# Mutating a minibinder against a Thalassobaculum PAS domain protein

The target was a PAS domain-containing protein from Thalassobaculum, possibly represented here by a single domain. Its site combined strands with neighbouring helices and loops.

Target sequence: MTITQNNQRSEDDAVSEAETGQPVQTGTDTPRSGQEELDMDGIGDFPMLAACLAAWKAARQGDDLPASLDVAELPEAVLDYTMLLDYLPAQRDAAVRMVGTYIGEKAAFKAHGMTVRAFFEERDAEVVTDSLRRIAESRMPSLARRTFVPIAGAPMRYVRLILPLSANGQSVTGFFKTIEPSSLTSETDAPA

Starting 64-residue minibinder: MSEIERLVIYLYIKFGFSPISEEDEKELDRLVKEFENSDDKEKAVEPILKFFENVFGVDLSSLN

Predicted structure:
Amino acid sequence: MTITQNNQRSEDDAVSEAETGQPVQTGTDTPRSGQEELDMDGIGDFPMLAACLAAWKAARQGDDLPASLDVAELPEAVLDYTMLLDYLPAQRDAAVRMVGTYIGEKAAFKAHGMTVRAFFEERDAEVVTDSLRRIAESRMPSLARRTFVPIAGAPMRYVRLILPLSANGQSVTGFFKTIEPSSLTSETDAPA
Amino acid sequence: MSEIERLVIYLYIKFGFSPISEEDEKELDRLVKEFENSDDKEKAVEPILKFFENVFGVDLSSLN
Repeated sequence: MTITQNNQRSEDDAVSEAETGQPVQTGTDTPRSGQEELDMDGIGDFPMLAACLAAWKAARQGDDLPASLDVAELPEAVLDYTMLLDYLPAQRDAAVRMVGTYIGEKAAFKAHGMTVRAFFEERDAEVVTDSLRRIAESRMPSLARRTFVPIAGAPMRYVRLILPLSANGQSVTGFFKTIEPSSLTSETDAPA
Repeated sequence: MSEIERLVIYLYIKFGFSPISEEDEKELDRLVKEFENSDDKEKAVEPILKFFENVFGVDLSSLN
């Protein structure tokens, strides 16, 4: 699977891009995962995530966090890219309740009950758990671009949304995390 | 990945993130394995639907 870097230049540089636009640092060489927070106002560039955010907003009652979402409002394809997490604030962690098919061979019930710190490599686990903590503290969704650098290949990039959920309306008890499927390739930023 | 996993994700999202006990989690794992090993999937799914009805206090018969 080949994933080209698809960065922040969707309107004026993604169409006419003929050169590398970043400083040397994006070039070669930083074999590390990373995360860039995105402005939620830009979620319209990610239509499946936008639908998930709309479902979350519709499920809220006042300032209360939702415990569930209306599944009819979710794009069916997004379920394959979804991870459901139980928040474990005392352990500064989260437990995987379910993962969708795209999360790969770790998916299904083999991942059930694993913590984020066990499920992800240590470097990624620190990024993920810190993001979950900040979302739980703010009680607000998070939109971010992530870079994953595999051992022997080009970086994989994707845009993900994390929605806080609450069994009691007040404190975050879980998360709905999902990925815009088209963001996994560099050539999917321009629809037909 | 099997369609039972998609069903379970769907049911969790639909009925919410109410806490479930470790015993209930193990029971669901057992039921899914029985489904996966069954020759009659339509029959084997019924215990899983009843599990969700019991744990989350819902009535899935309206899905008929």

All structures and changes in binding came from computation, not experiment. Each variant was built on the running best and compared with it, and all mutations were in the binder.

## p.Arg6Gly + p.Phe17Leu

This pair gave a poorer predicted binder and was dropped. Arg6, in the binder's first helix, had formed salt bridges with target Glu76 and Asp80, while loop residue Phe17 had rested against target Leu84, Leu165 and Gly174. The variant had no reliable pose, and either mutation could have been responsible.

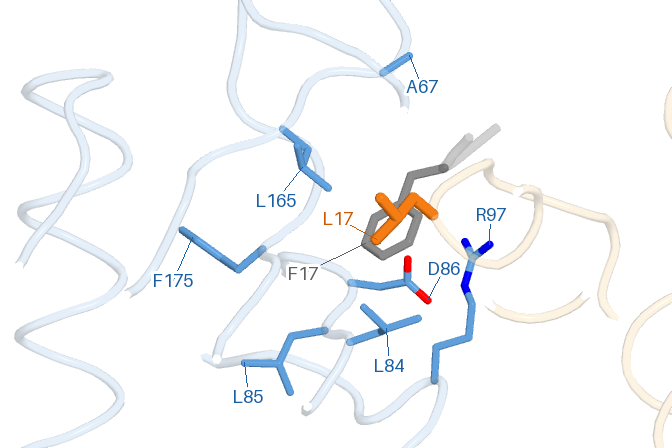
p.Phe17Leu overlaid on the earlier pose near Leu84 and Leu165, with the old side chain gray, the new one orange and target residues blue. Throughout, dashed lines are the polar contacts of just the one model drawn; the text goes by what most predictions agree on, which may be fewer bonds.

## p.Tyr12Leu + p.Lys33Glu

A far better predicted binder resulted, and it became the running best. Leu12, in the first helix, kept the tyrosine's contacts with target Leu84, Arg97 and Met98. In the second helix, Glu33 reached target His112, where lysine had found no steady partner. The binder's backbone also gained hydrogen bonds, from Gly16 to target Arg97 and from Asp29 to His112. The smaller leucine may have let the binder settle closer, but neither mutation was tested alone.

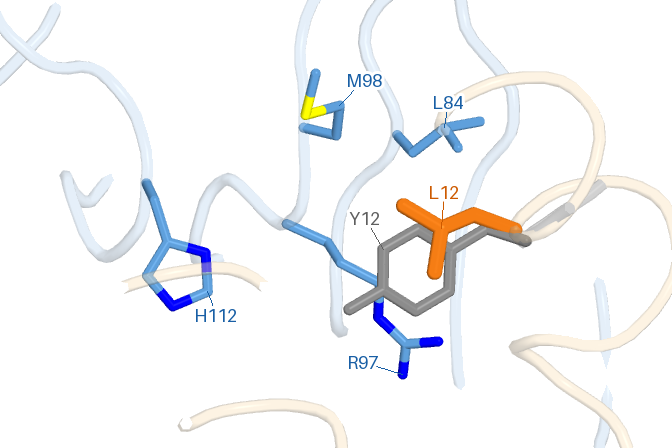
p.Tyr12Leu beside target Leu84, Arg97, Met98 and His112.

## p.Arg6Val

Valine here made a far poorer predicted binder, which was discarded. No dependable pose remained. A short, neutral side chain cannot replace arginine's salt bridges to target Glu76 and Asp80, suggesting that they helped anchor the first helix.

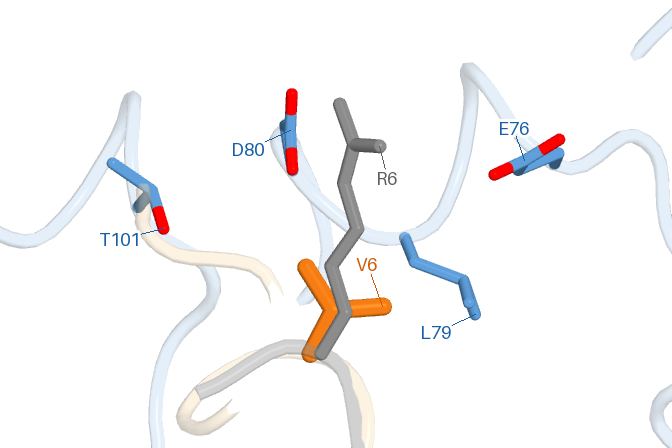
p.Arg6Val overlaid on the earlier pose, near target Glu76, Leu79 and Asp80.

## p.Glu25Lys + p.Glu36Tyr

The variant was a poorer predicted binder and was not kept. In the second helix, Lys25 traded a salt bridge with target Arg97 for one with Asp86, leaving a positive charge near that arginine. Tyr36 touched target Val99 and His112 but lacked the glutamate's hydrogen bonds to the backbone of Ala111 and His112. Either change could have been costly.

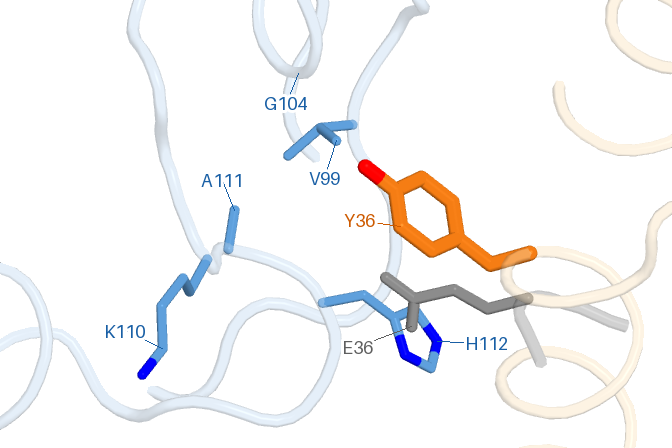
p.Glu36Tyr with target Val99, Lys110, Ala111 and His112.

## p.Ser18Lys

This loop mutation yielded a better predicted binder and was carried forward. Serine had only grazed target Ala67 and Ala167, and lysine did the same while also brushing Ser68. Such faint contacts did not explain the gain.

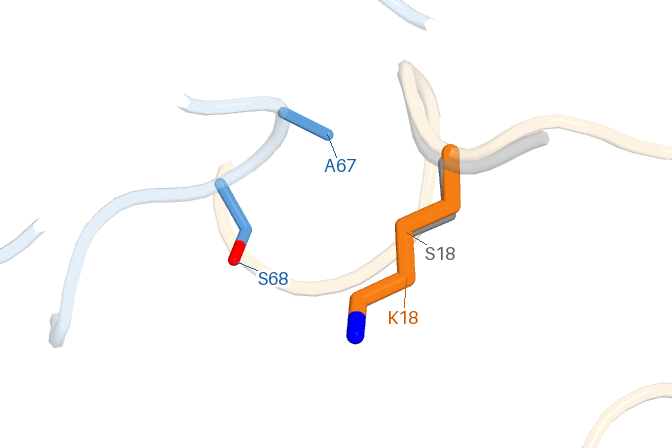
p.Ser18Lys near target Ala67 and Ser68.

## p.Val32Leu

Leucine produced a far poorer predicted binder, so valine stayed. This second-helix position kept its contact with target His112 and added Phe109, but binder Glu5 lost its hydrogen bond to target Thr101 and Val8 left target Met98. The extra bulk may have shifted how both helices sat.

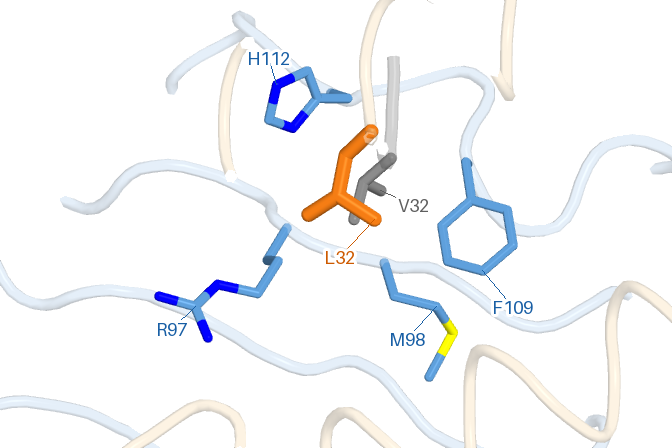
p.Val32Leu among target Arg97, Met98, Phe109 and His112.

## p.Glu3Asp + p.Val8Ile

These first-helix mutations were dropped after giving a far poorer predicted binder. Position 3 had no steady target contact in either form, and Ile8 met target Met98 as valine had. Binder Ile9 lost contact with target Val99, but the contacts offered little to explain so large a decline.

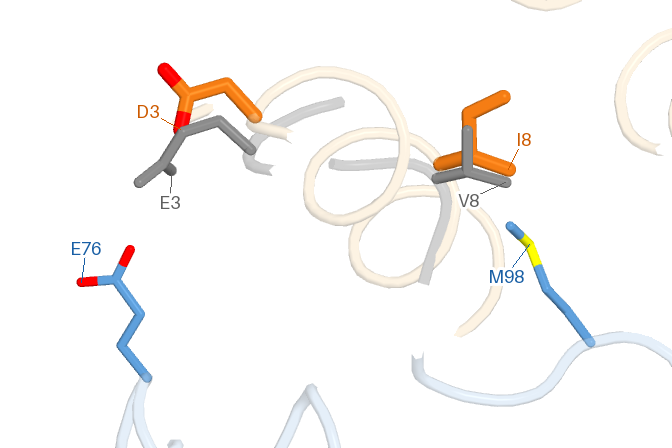
p.Glu3Asp + p.Val8Ile with target Glu76 and Met98.

## p.Tyr10Lys + p.Pro19Lys

The pair made a better predicted binder and joined the running best. Lys10, in the first helix, retained the tyrosine's contact with target Val71, reached Leu79 and formed a salt bridge with Glu76. In the loop, Lys19 only skimmed target Ala167, against which proline had packed. Lysine's hydrocarbon stem and charged tip plausibly suited the mixed surface at position 10, although its contribution was not isolated.

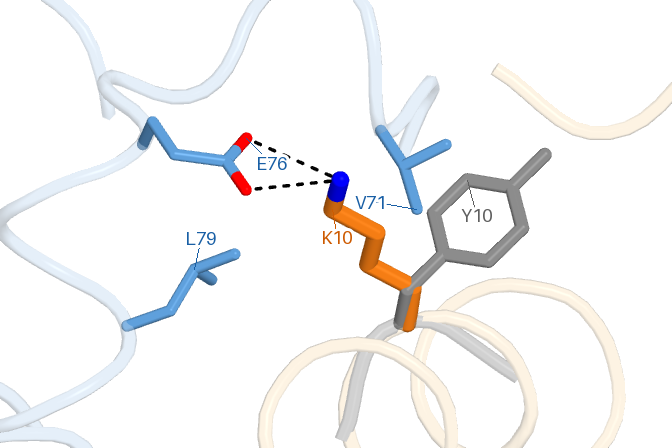
p.Tyr10Lys facing target Val71, Glu76 and Leu79.

## p.Ser2Tyr

This variant was about as good a predicted binder as the running best, which stood. At the start of the first helix, tyrosine leaned on target Thr101 as serine had, while binder Glu5 lost its hydrogen bond to that threonine. The ring brought no evident benefit.

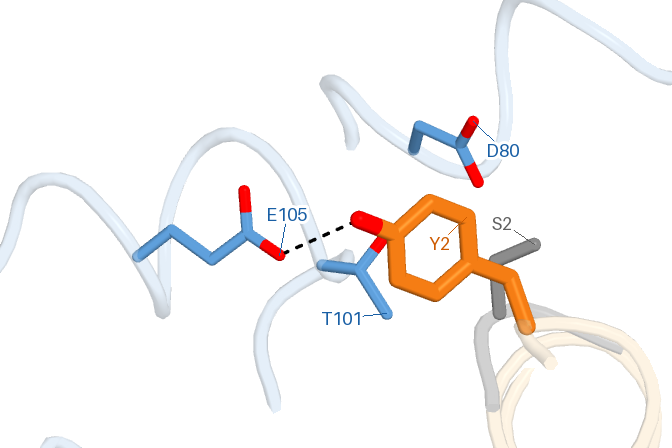
p.Ser2Tyr near target Asp80, Thr101 and Glu105.

## p.Phe17Leu

On its own, this mutation gave a far poorer predicted binder and was rejected. Leucine kept target Leu165 and Gly174 and touched Ala67, but lost Leu84, Leu85 and Arg97. It was probably too small to fill the space the ring had occupied.

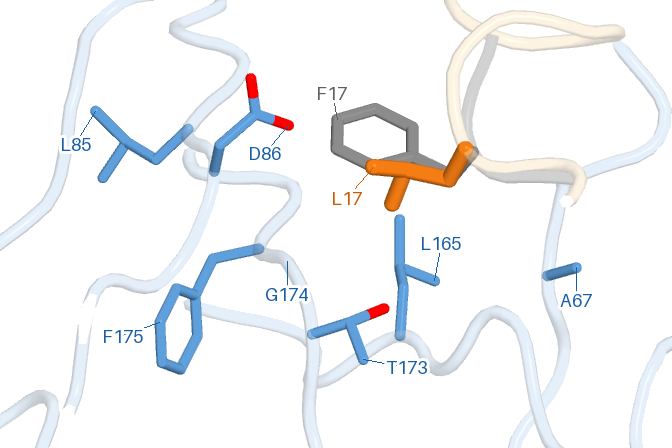
p.Phe17Leu with target Ala67, Leu85, Leu165 and Gly174.

## p.Arg6Tyr + p.Glu33Thr

A poorer predicted binder emerged and was set aside. Tyr6 lay against target Leu79 and hydrogen-bonded to Asp80, but arginine's salt bridges were gone. Thr33 hydrogen-bonded to target His112, where glutamate had packed. The lost charge pairing was a likely cost, though the two effects could not be separated.

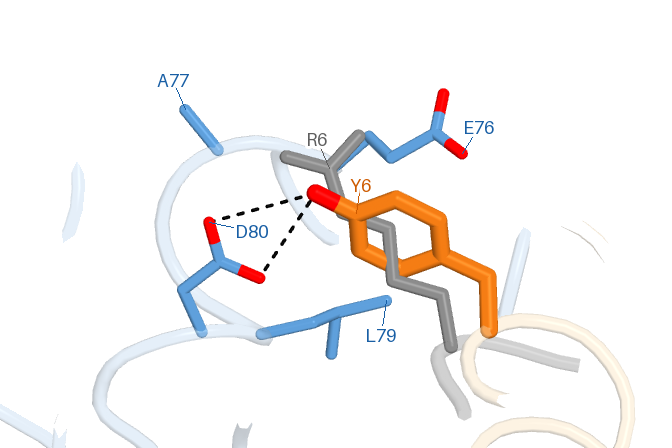
p.Arg6Tyr beside target Glu76, Leu79 and Asp80.

## p.Phe35His

Histidine made this a far poorer predicted binder, and phenylalanine was retained. Phe35, in the second helix, had packed against target Met98, whereas His35 had no steady target contact. A smaller, polar ring presumably suited the nonpolar methionine less well.

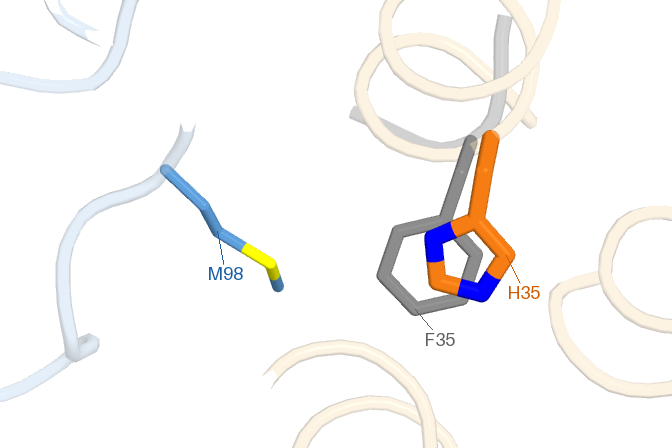
p.Phe35His near target Met98.

## p.Lys14Tyr + p.Asn37Met

The combination was a far poorer predicted binder and went no further. Tyr14, in the first helix, only brushed target Ser68, Leu69 and Val71, as lysine had. Met37, in the second, lost asparagine's faint contact with target Lys110. Elsewhere, binder Arg6 lost its salt bridge to target Glu76, and binder Glu5 and Glu36 lost hydrogen bonds, so the effect may have been indirect.

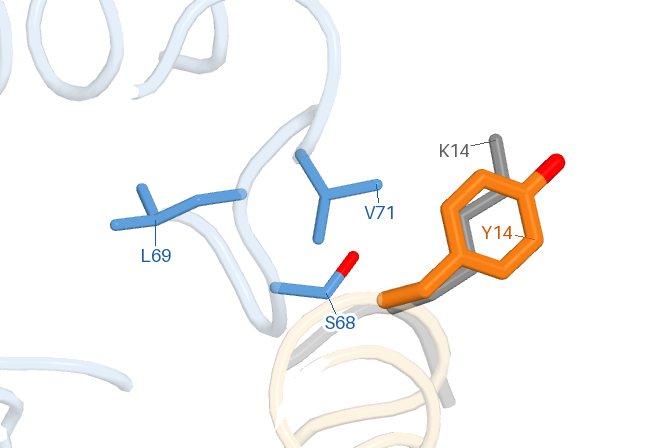
p.Lys14Tyr alongside target Ser68, Leu69 and Val71.

## p.Asn37Trp

Tryptophan gave neither a better nor a poorer predicted binder and was not adopted. It packed against target Lys110, which asparagine had scarcely reached, but added contact at this edge apparently mattered little.

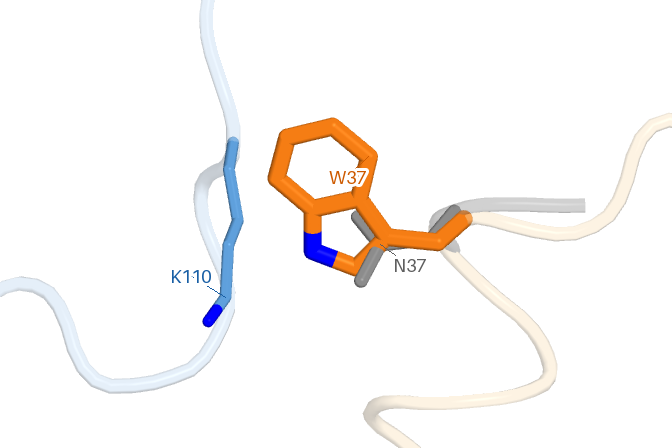
p.Asn37Trp next to target Lys110.

## p.Asp29Thr

The result was a poorer predicted binder, so aspartate stayed. This second-helix position kept its backbone hydrogen bond to target His112, but binder Glu36 lost its bond to the backbone of target Ala111. The local contacts alone did not account for the decline.

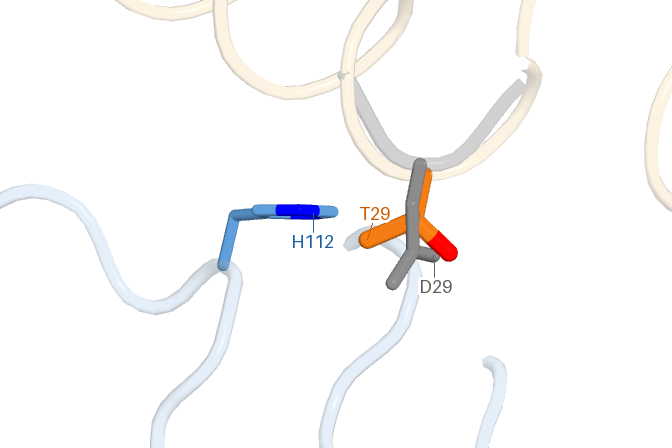
p.Asp29Thr near target His112.

## p.Arg6Met + p.Phe17Trp

Together these made a poorer predicted binder, and both were dropped. Met6 preserved the packing against target Glu76 and Leu79 but could form no salt bridges. Trp17 reached target Ala67 and Phe175 and hydrogen-bonded to the backbone of Leu85, while losing Arg97. With arginine also removed, tryptophan's own effect remained uncertain.

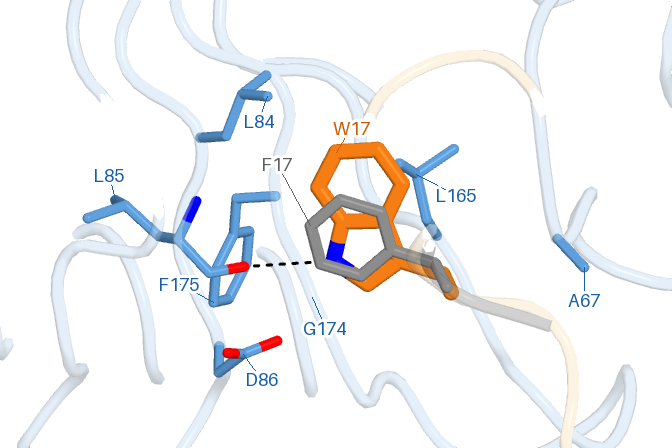
p.Phe17Trp among target Ala67, Leu84, Leu85, Leu165 and Phe175.

## p.Arg6Leu + p.Leu12His

This variant proved a poorer predicted binder and was not retained. Leu6 touched target Glu76 and Leu79 without the salt bridges. His12 kept target Arg97 and Met98 but lost Leu84. Giving up charge pairing and nonpolar packing could each have contributed.

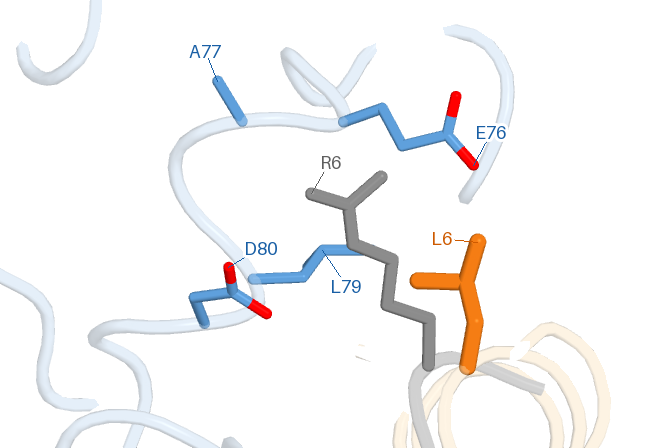
p.Arg6Leu beside target Glu76, Leu79 and Asp80.

## p.Arg6Glu + p.Lys10Phe

A far poorer predicted binder followed, leaving the running best unchanged. No credible pose was found. The mutations removed both positive charges that had paired with target Glu76, and Glu6 would probably have been repelled by Glu76 and Asp80.

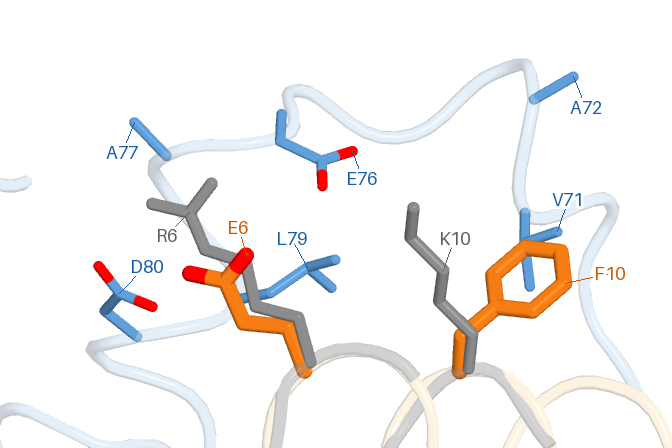
p.Arg6Glu + p.Lys10Phe overlaid on the earlier pose, near target Val71, Glu76, Leu79 and Asp80.

## The overall best design

The overall best carried p.Tyr10Lys + p.Tyr12Leu + p.Ser18Lys + p.Pro19Lys + p.Lys33Glu. It was a far better predicted binder than the starting design, with a confidently modelled interface.

Final sequence: MSEIERLVIKLLIKFGFKKISEEDEKELDRLVEEFENSDDKEKAVEPILKFFENVFGVDLSSLN

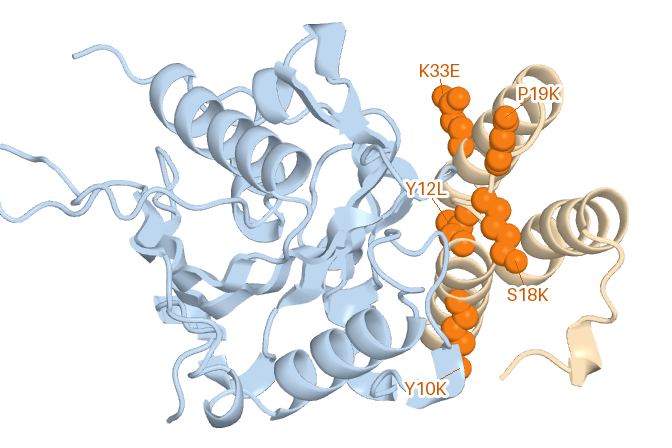
The final complex, with the target pale blue, the binder pale orange and side chains that differ from the start as orange spheres.

## What the predictions favored

The target's acidic patch, Glu76 and Asp80, favored long, positive side chains: Arg6 and probably Lys10. Every variant lacking Arg6 was a poorer predicted binder, although only valine was tested alone.

The nonpolar surface favored well-fitted hydrophobic residues. Binder Phe17 lay against target Leu84, Leu165 and Gly174, while Val8, Leu12, Val32 and Phe35 gathered around target Met98. Binder Ile9 and Ile13 also packed at the interface but were never varied. At the target's Lys110–His112 loop, the favored arrangement placed binder Asp29, Glu33 and Glu36 nearby, with Glu36 hydrogen-bonding to the target backbone.

The predictions argued against removing or reversing the charge at binder position 6, shrinking Phe17 to leucine, enlarging Val32 or making Phe35 polar. Aromatic bulk at peripheral positions 2 and 37 brought no predicted gain.